# Fitting an antibody to an arginine-rich surface

Arginine poses a chemical problem for a binder: it can pair with acids or stack against rings, but covering it means displacing the water around its charge. This site, on a transcriptional regulator from Streptomyces, presents several arginines to an antibody Fv.

Target: MLATRLSAMLPGVATVRVTLRDPRMGWPRIDASAHDEHGKRVRVSHAQSQVAARWIIRAHPEAGWQQSRAFNLRTAELDADGGR

Starting Fv: VH: EVKLHQSGAELVNPGASVKISCKAPGYPNGFLYIEWVKQRPGHGLEWIGEIDVGYGSTNYNEKFKDKATFTADTSSNTAYMQLSSLTSDDSAVYYCAKDDFEYWGQGTTVTVSS VL: DIELTQSPSSMYASLGERVTITCKASQDVDDDLNWFQQKPGKSPKTLIYHASSLQDGVPSRFSGSGSGQDYSLIISSLEFEDMGIYYCLQSSKDPLTFGGGTKLELK

This is the structural model for those sequences.
Amino acid sequence: MLATRLSAMLPGVATVRVTLRDPRMGWPRIDASAHDEHGKRVRVSHAQSQVAARWIIRAHPEAGWQQSRAFNLRTAELDADGGR
Amino acid sequence: EVKLHQSGAELVNPGASVKISCKAPGYPNGFLYIEWVKQRPGHGLEWIGEIDVGYGSTNYNEKFKDKATFTADTSSNTAYMQLSSLTSDDSAVYYCAKDDFEYWGQGTTVTVSS
Amino acid sequence: DIELTQSPSSMYASLGERVTITCKASQDVDDDLNWFQQKPGKSPKTLIYHASSLQDGVPSRFSGSGSGQDYSLIISSLEFEDMGIYYCLQSSKDPLTFGGGTKLELK
Repeated sequence: MLATRLSAMLPGVATVRVTLRDPRMGWPRIDASAHDEHGKRVRVSHAQSQVAARWIIRAHPEAGWQQSRAFNLRTAELDADGGR
Repeated sequence: EVKLHQSGAELVNPGASVKISCKAPGYPNGFLYIEWVKQRPGHGLEWIGEIDVGYGSTNYNEKFKDKATFTADTSSNTAYMQLSSLTSDDSAVYYCAKDDFEYWGQGTTVTVSS
Repeated sequence: DIELTQSPSSMYASLGERVTITCKASQDVDDDLNWFQQKPGKSPKTLIYHASSLQDGVPSRFSGSGSGQDYSLIISSLEFEDMGIYYCLQSSKDPLTFGGGTKLELK
């Protein structure tokens, strides 16, 4: 369900990497980037990346986000930064 | 406060190569991309490309794809840019930047002698 | 490539003056527009990201506005430390491109 909705919003995207940062003097910041099945960055709008990241964070209430994590749109699984 | 540290200035002959390093000190996460930017004296800023330090994947501005080569060492949080076949047009200050330009390095001046 | 045209290319302004710098994109950049300040001999410093979001540590007298192709950086009350060159950057489409810069000098 989450993976299906993300695939529809983000054509060509295989993974979304998400990190939640606590800036020293500002609001919490969500960093997100999208990648195709070959690991190449896919440019998506900031608005889309933020929606995707918030959906992924909300769907994984027990995950820690101080380390980046990768959500795989094909398997619907959340991995520790999928580069490994 | 958090700063990227770049390697020092280079004075080189035409046709040579240089390799510029960009180290992100002591940061365990949030290191998604290193961007490389060229600034010639009296000119604006040009994006050279980026490297995903975690995956090693690269994305080059087509203008620079035959000039620049990106590599990274994930264990030391260091990205590298090699510039090849240098000409006077390559004389510039080169910057690295992190996290969609949130943090910038101090710049590395490359001077190609005539 | 998306071309960014900044206006003016240079200007003089007085302390306390409201300053507006514009950046016009050759196509819609969907608010993926950033603003940087560069002082002589220094690296650029991010002021505004995603059209209107203020970077941490940047004074609140700076603001960004606009959408689509037309964006502005506003300094509500100019201070001496605000002298330098201002650049816009679009991060909507590859290759990423910068505006030509706006030099801001004290009158």

Numbering is sequential along each chain. Binder residues are marked VH or VL, and all others belong to the target. Every structure and binding outcome here is computed rather than measured.

## 1. VH 55 and VL 94

The first candidate combines VH Y to R at position 55 with VL D to E at position 94. The tyrosine packs against target R17, and the aspartate pairs with R43. The candidate is predicted to perform on a par with the running best, the starting Fv, which stays. The glutamate preserves the salt bridge, while VH R55 puts a like charge near R17 at no evident net cost.

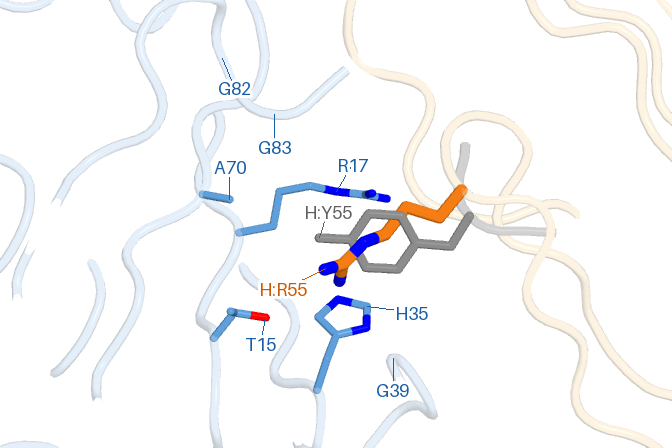
VH Y to R at position 55 near R17 and H35, with the old side chain gray, the new one orange and target residues blue. Each close-up shows one of several predicted models, with close polar atoms joined by dashes; the text follows the consensus of the predictions, so the two can differ.

## 2. VH 102

In CDR-H3, VH E to Y at position 102 replaces an acid bridging target R21 and R29. Against the running best, it likely loses on binding. The tyrosine finds no stable partner and the binder shifts, with VH D99 now pairing with R21. The ring apparently offers nothing in return for the lost bridges.

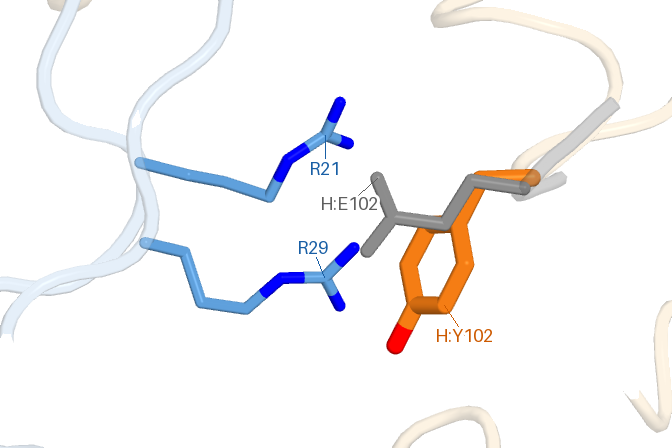
VH E to Y at position 102, with target R21 and R29.

## 3. VH 29 and 55

Introduce VH N to T at position 29, which grazes target Q66 and Q67, and VH Y to H at position 55, against R17, and you get no predicted shift in binding. The threonine makes no lasting contact. The histidine packs against and hydrogen-bonds to R17, plausibly standing in for tyrosine.

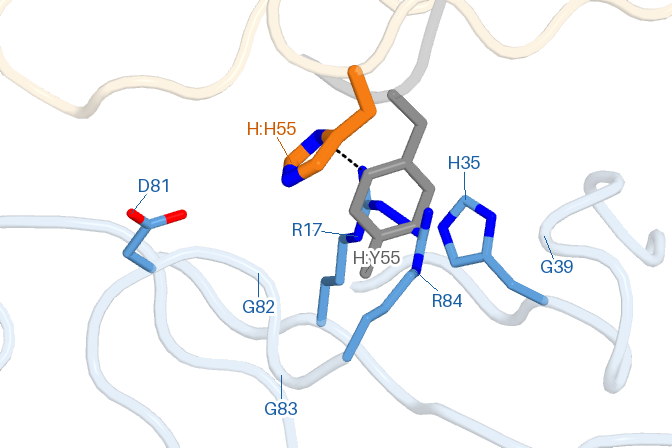
VH Y to H at position 55, with target R17 and H35.

## 4. VH 55 and VL 91

If VH Y to H at position 55, against target R17, accompanies VL S to W at position 91, which brushes R43, binding is predicted to weaken. The histidine hydrogen-bonds to R17 and D81, while the tryptophan adds bulk with little contact. Histidine was tolerated in candidate 3, so suspicion falls on tryptophan, though it is not tested alone.

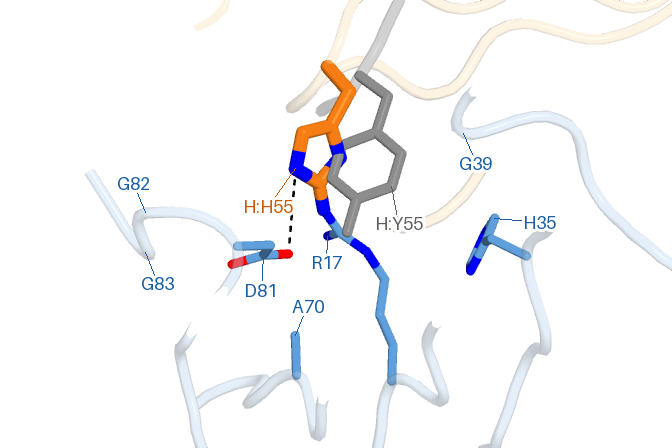
VH Y to H at position 55, with target R17 and D81.

## 5. VH 100

VH D to K at position 100 reverses a charge that pairs with target R41. Its modelled standing: it outperforms the running best and replaces it. The lysine forms a salt bridge with D31, although VL H50 loses a hydrogen bond to H46. R41 still has other acidic partners, so engaging a target acid is probably worth more.

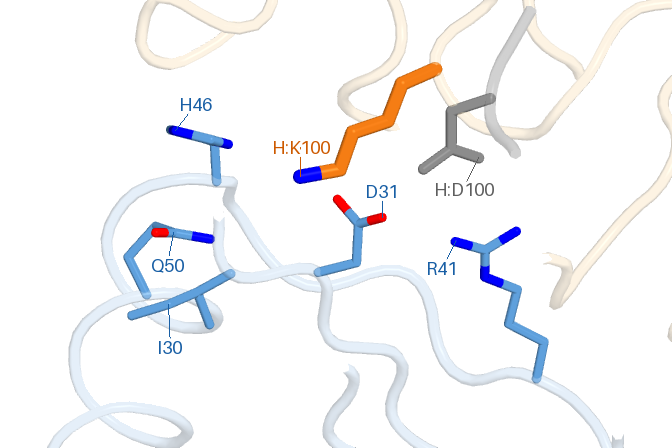
VH D to K at position 100, with target D31, R41 and H46.

## 6. VH 54 and VL 96

Next come VH G to S at position 54, lightly touching target G83 and R84, and VL L to F at position 96, at the edge of R43. One would expect this variant to bind more weakly than the running best. The phenylalanine packs against R43, but the serine finds no partner, the binder moves, and VL D32 loses its hydrogen bond to the H46 backbone. Either larger residue might disturb the fit.

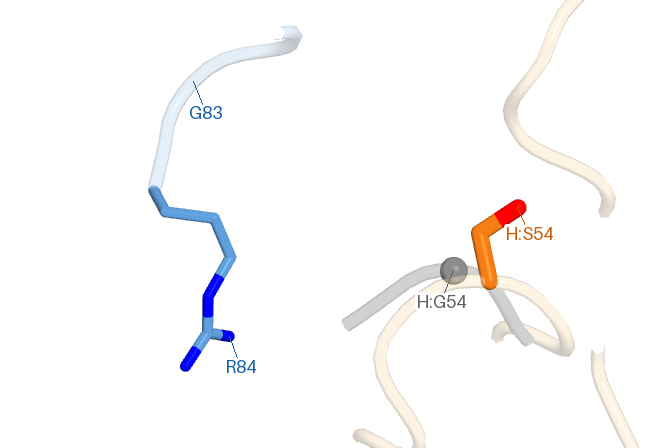
VH G to S at position 54, with target G83 and R84.

## 7. VH 33

VH Y to N at position 33 removes a ring that hydrogen-bonds to target H35 and rests against R41. This form is predicted to perform worse than the running best. Asparagine only skims R41 and is probably too short to do either job.

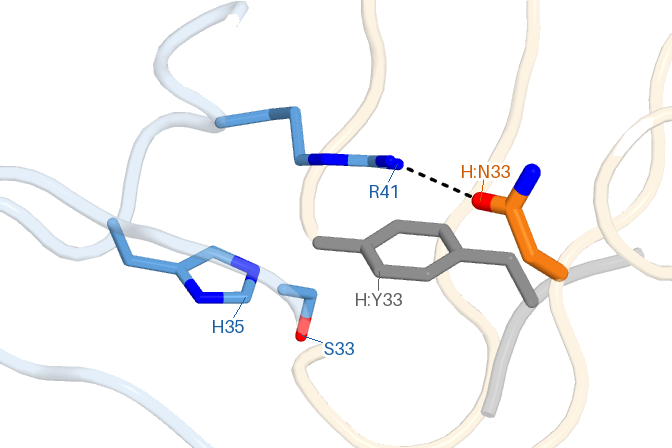
VH Y to N at position 33, with target S33, H35 and R41.

## 8. VH 55 and VL 92

This candidate joins VH Y to N at position 55, against target R17, with VL S to N at position 92, which grazes R43. It likely wins on binding, and both substitutions enter the running best. The asparagines make only faint contacts, but VH F31 now packs against R17 and VL D94 against R43. The gain may be indirect, and neither substitution can take sole credit.

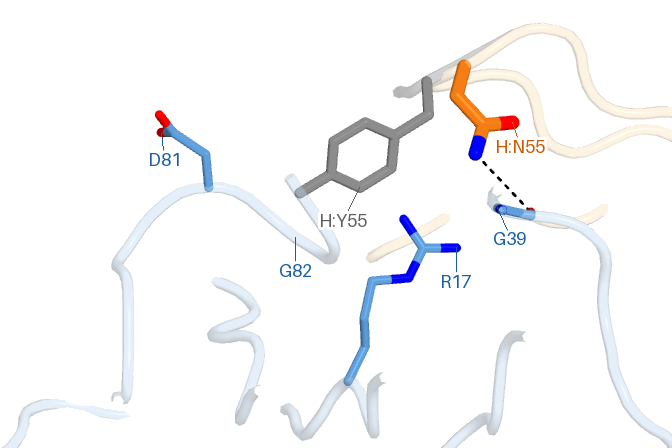
VH Y to N at position 55, with target R17 and G39.

## 9. VL 56 and 96

Introduce VL D to S at position 56, which pairs with target R29, and VL L to K at position 96, beside R43, and you get a steep predicted decline in binding. The model cannot place the binder with confidence, so there are no contacts to read. Losing the salt bridge or setting lysine near R43 could be responsible.

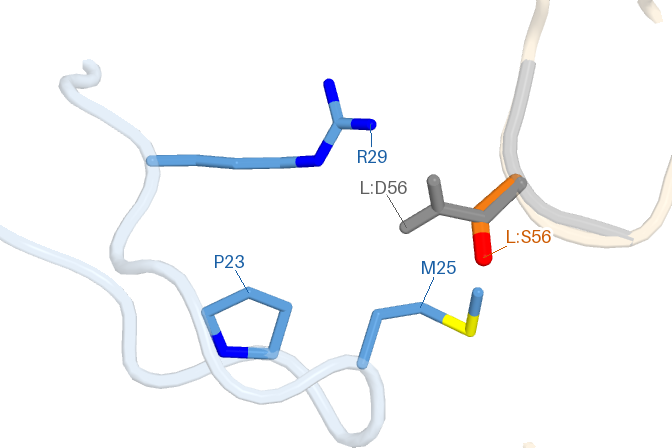
VL D to S at position 56, overlaid on the earlier design's pose, with target M25 and R29.

## 10. VH 57

VH S57 lightly touches target G39, K40 and R41. If S to N at position 57 is introduced, predicted binding stays about the same. Asparagine is similarly peripheral, brushing H35 and G39. At R41, new packing by VH E50 may offset a lost bridge from VH E35.

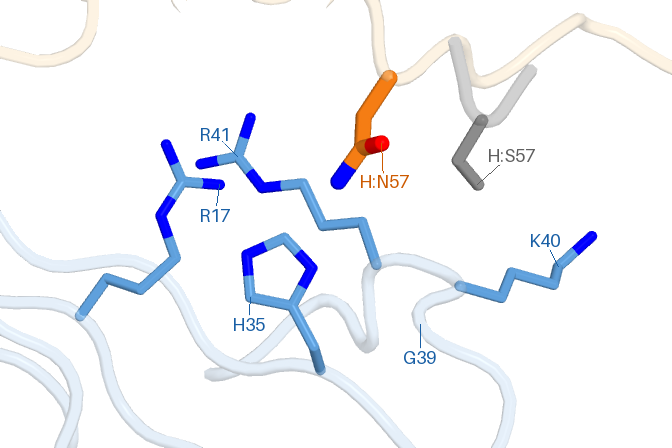
VH S to N at position 57, with target H35, G39 and R41.

## 11. VL 29

VL V to I at position 29 changes a residue with no regular target contact. In the model, it matches the running best. Isoleucine also stays off the target, which probably explains the tie, although neighbouring VL D30 now packs against S45.

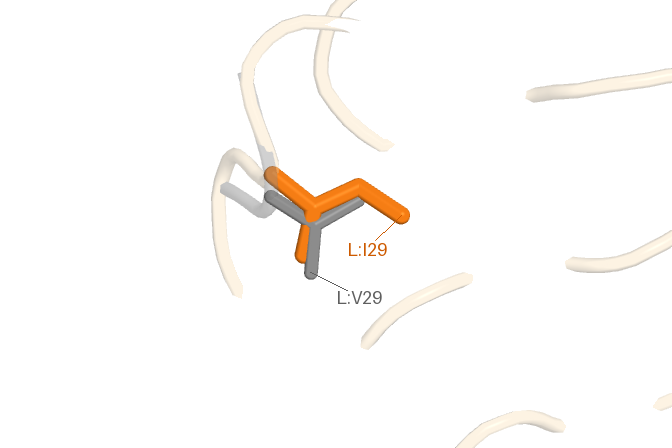
VL V to I at position 29, with no target residue close enough to draw.

## 12. VH 29

VH N to Q at position 29 lengthens a residue whose backbone hydrogen-bonds to that of target S68. One would expect this variant to bind about as tightly as the running best. That bond survives and another involving the backbone forms with T19. With threonine also tolerated earlier, the side chain seems to matter little.

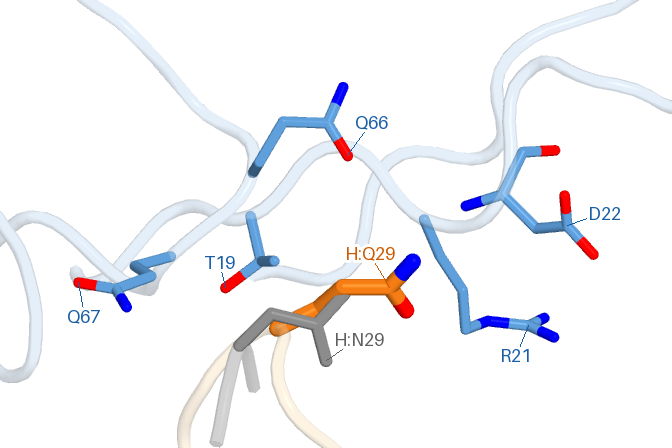
VH N to Q at position 29, with target T19, Q66 and Q67.

## 13. VL 56

VL D to Y at position 56 removes the acid paired with target R29. This form is predicted to perform on a par with the running best. Tyrosine packs against M25, perhaps compensating, and VH D99 switches from R41 to R21. The R29 bridge thus looks replaceable, pointing tentatively to the lysine in candidate 9.

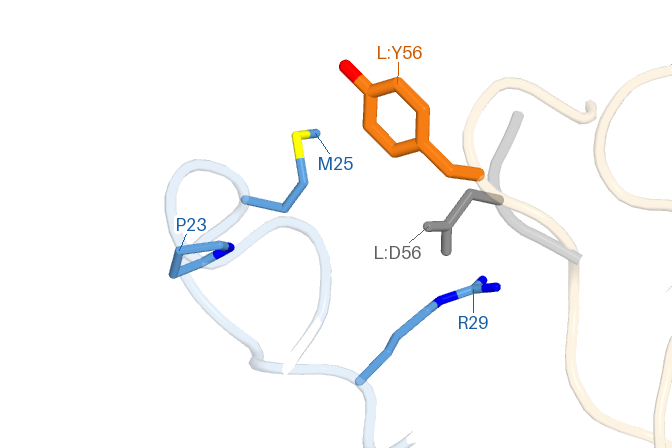
VL D to Y at position 56, with target M25 and R29.

## 14. VH 50

VH E to D at position 50 shortens an acid bridging target R41 and R43. Against the running best, it likely loses on binding. Both bridges persist, but VH D99 loses its own to R41. The shorter reach may hold the arginines less favorably, though the contacts do not settle this.

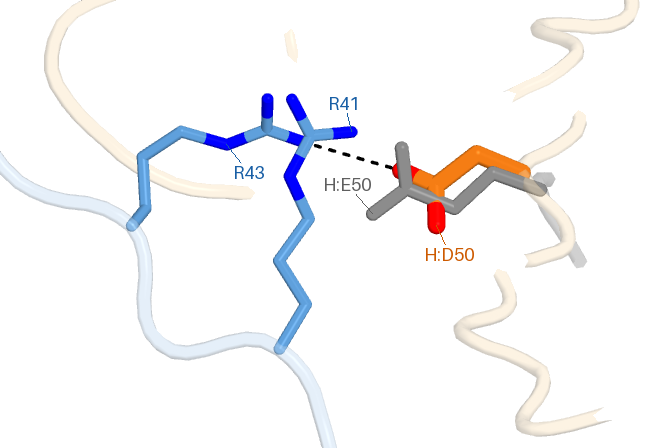
VH E to D at position 50, with target R41 and R43.

## 15. VH 102

Introduce VH E to A at position 102, now paired with target R21, and you get a large predicted improvement in binding, giving a new running best. Alanine packs against W27 and the binder shifts. VH V2 meets M25, VH F31 meets V18, and VH K98 no longer sits by the like charge of R21, although VH E35 loses its bridge to R41.

Tyrosine also removed this acid, in an earlier background, and fared worse. Small size is therefore the likely advantage, letting the binder settle against W27.

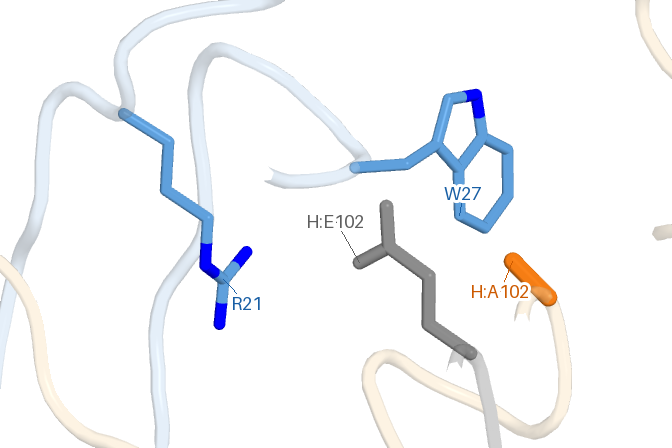
VH E to A at position 102, with target R21 and W27.

## 16. VH 31

VH F31 lies across target R17, V18, T19, D31, A32 and S33, with backbone hydrogen bonds to R21 and S68. If F to I at position 31 is introduced, binding is predicted to weaken sharply. Isoleucine reaches only R17, D31 and A32, and contacts elsewhere with M25 and W27 disappear. A branched side chain apparently cannot cover these strands as a flat ring does.

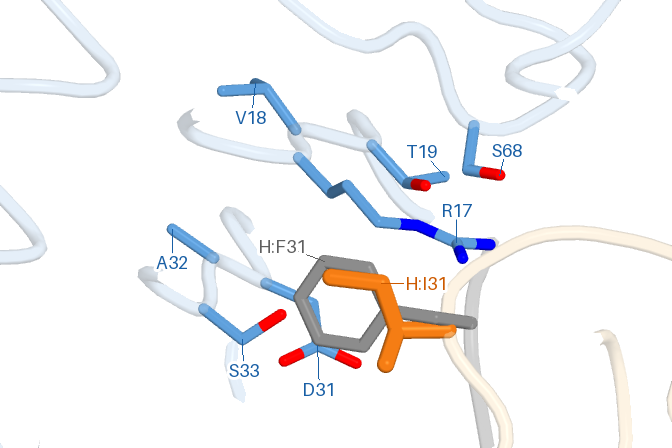
VH F to I at position 31, with target R17, V18, T19, D31, A32 and S33.

## What this target wants

The best design is candidate 15, predicted to bind far better than the start, with a confidently modelled interface. It carries VH Y to N at position 55, D to K at position 100 and E to A at position 102, plus VL S to N at position 92.

Final Fv: VH: EVKLHQSGAELVNPGASVKISCKAPGYPNGFLYIEWVKQRPGHGLEWIGEIDVGNGSTNYNEKFKDKATFTADTSSNTAYMQLSSLTSDDSAVYYCAKDKFAYWGQGTTVTVSS VL: DIELTQSPSSMYASLGERVTITCKASQDVDDDLNWFQQKPGKSPKTLIYHASSLQDGVPSRFSGSGSGQDYSLIISSLEFEDMGIYYCLQSNKDPLTFGGGTKLELK

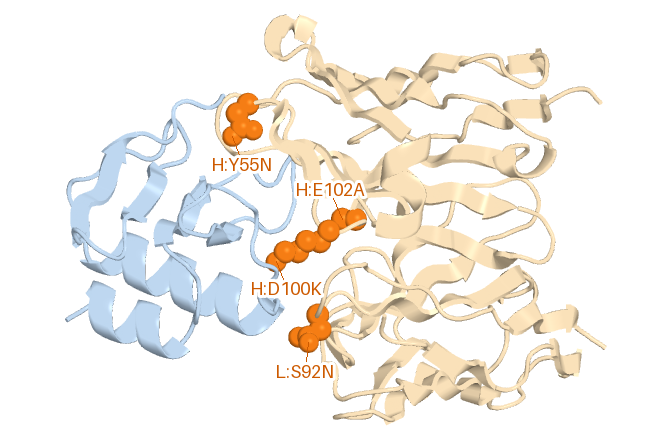
The final complex, with the target pale blue, the binder pale orange and side chains that differ from the start as orange spheres.

The predictions favor aromatic rings at VH 31, across the target's strands, and VH 33, against H35 and R41. They favor glutamate at VH 50 for R41 and R43, lysine at VH 100 for D31, and a small nonpolar residue at VH 102 against W27. Acids at VH 52, VH 99 and VL 94 pair with R17, R21 and R43, respectively, though their removal is untested. VH 29, VH 57, VL 29 and VL 56 tolerate some variation.

The predictions argue against replacing either ring with a smaller side chain, shortening VH E50 or putting tyrosine at VH 102. Less certainly, they discourage bulk at VL 91 and bulk or positive charge at VL 96, near R43. Even on this arginine-rich surface, they favor giving up an acid where another side chain fits better.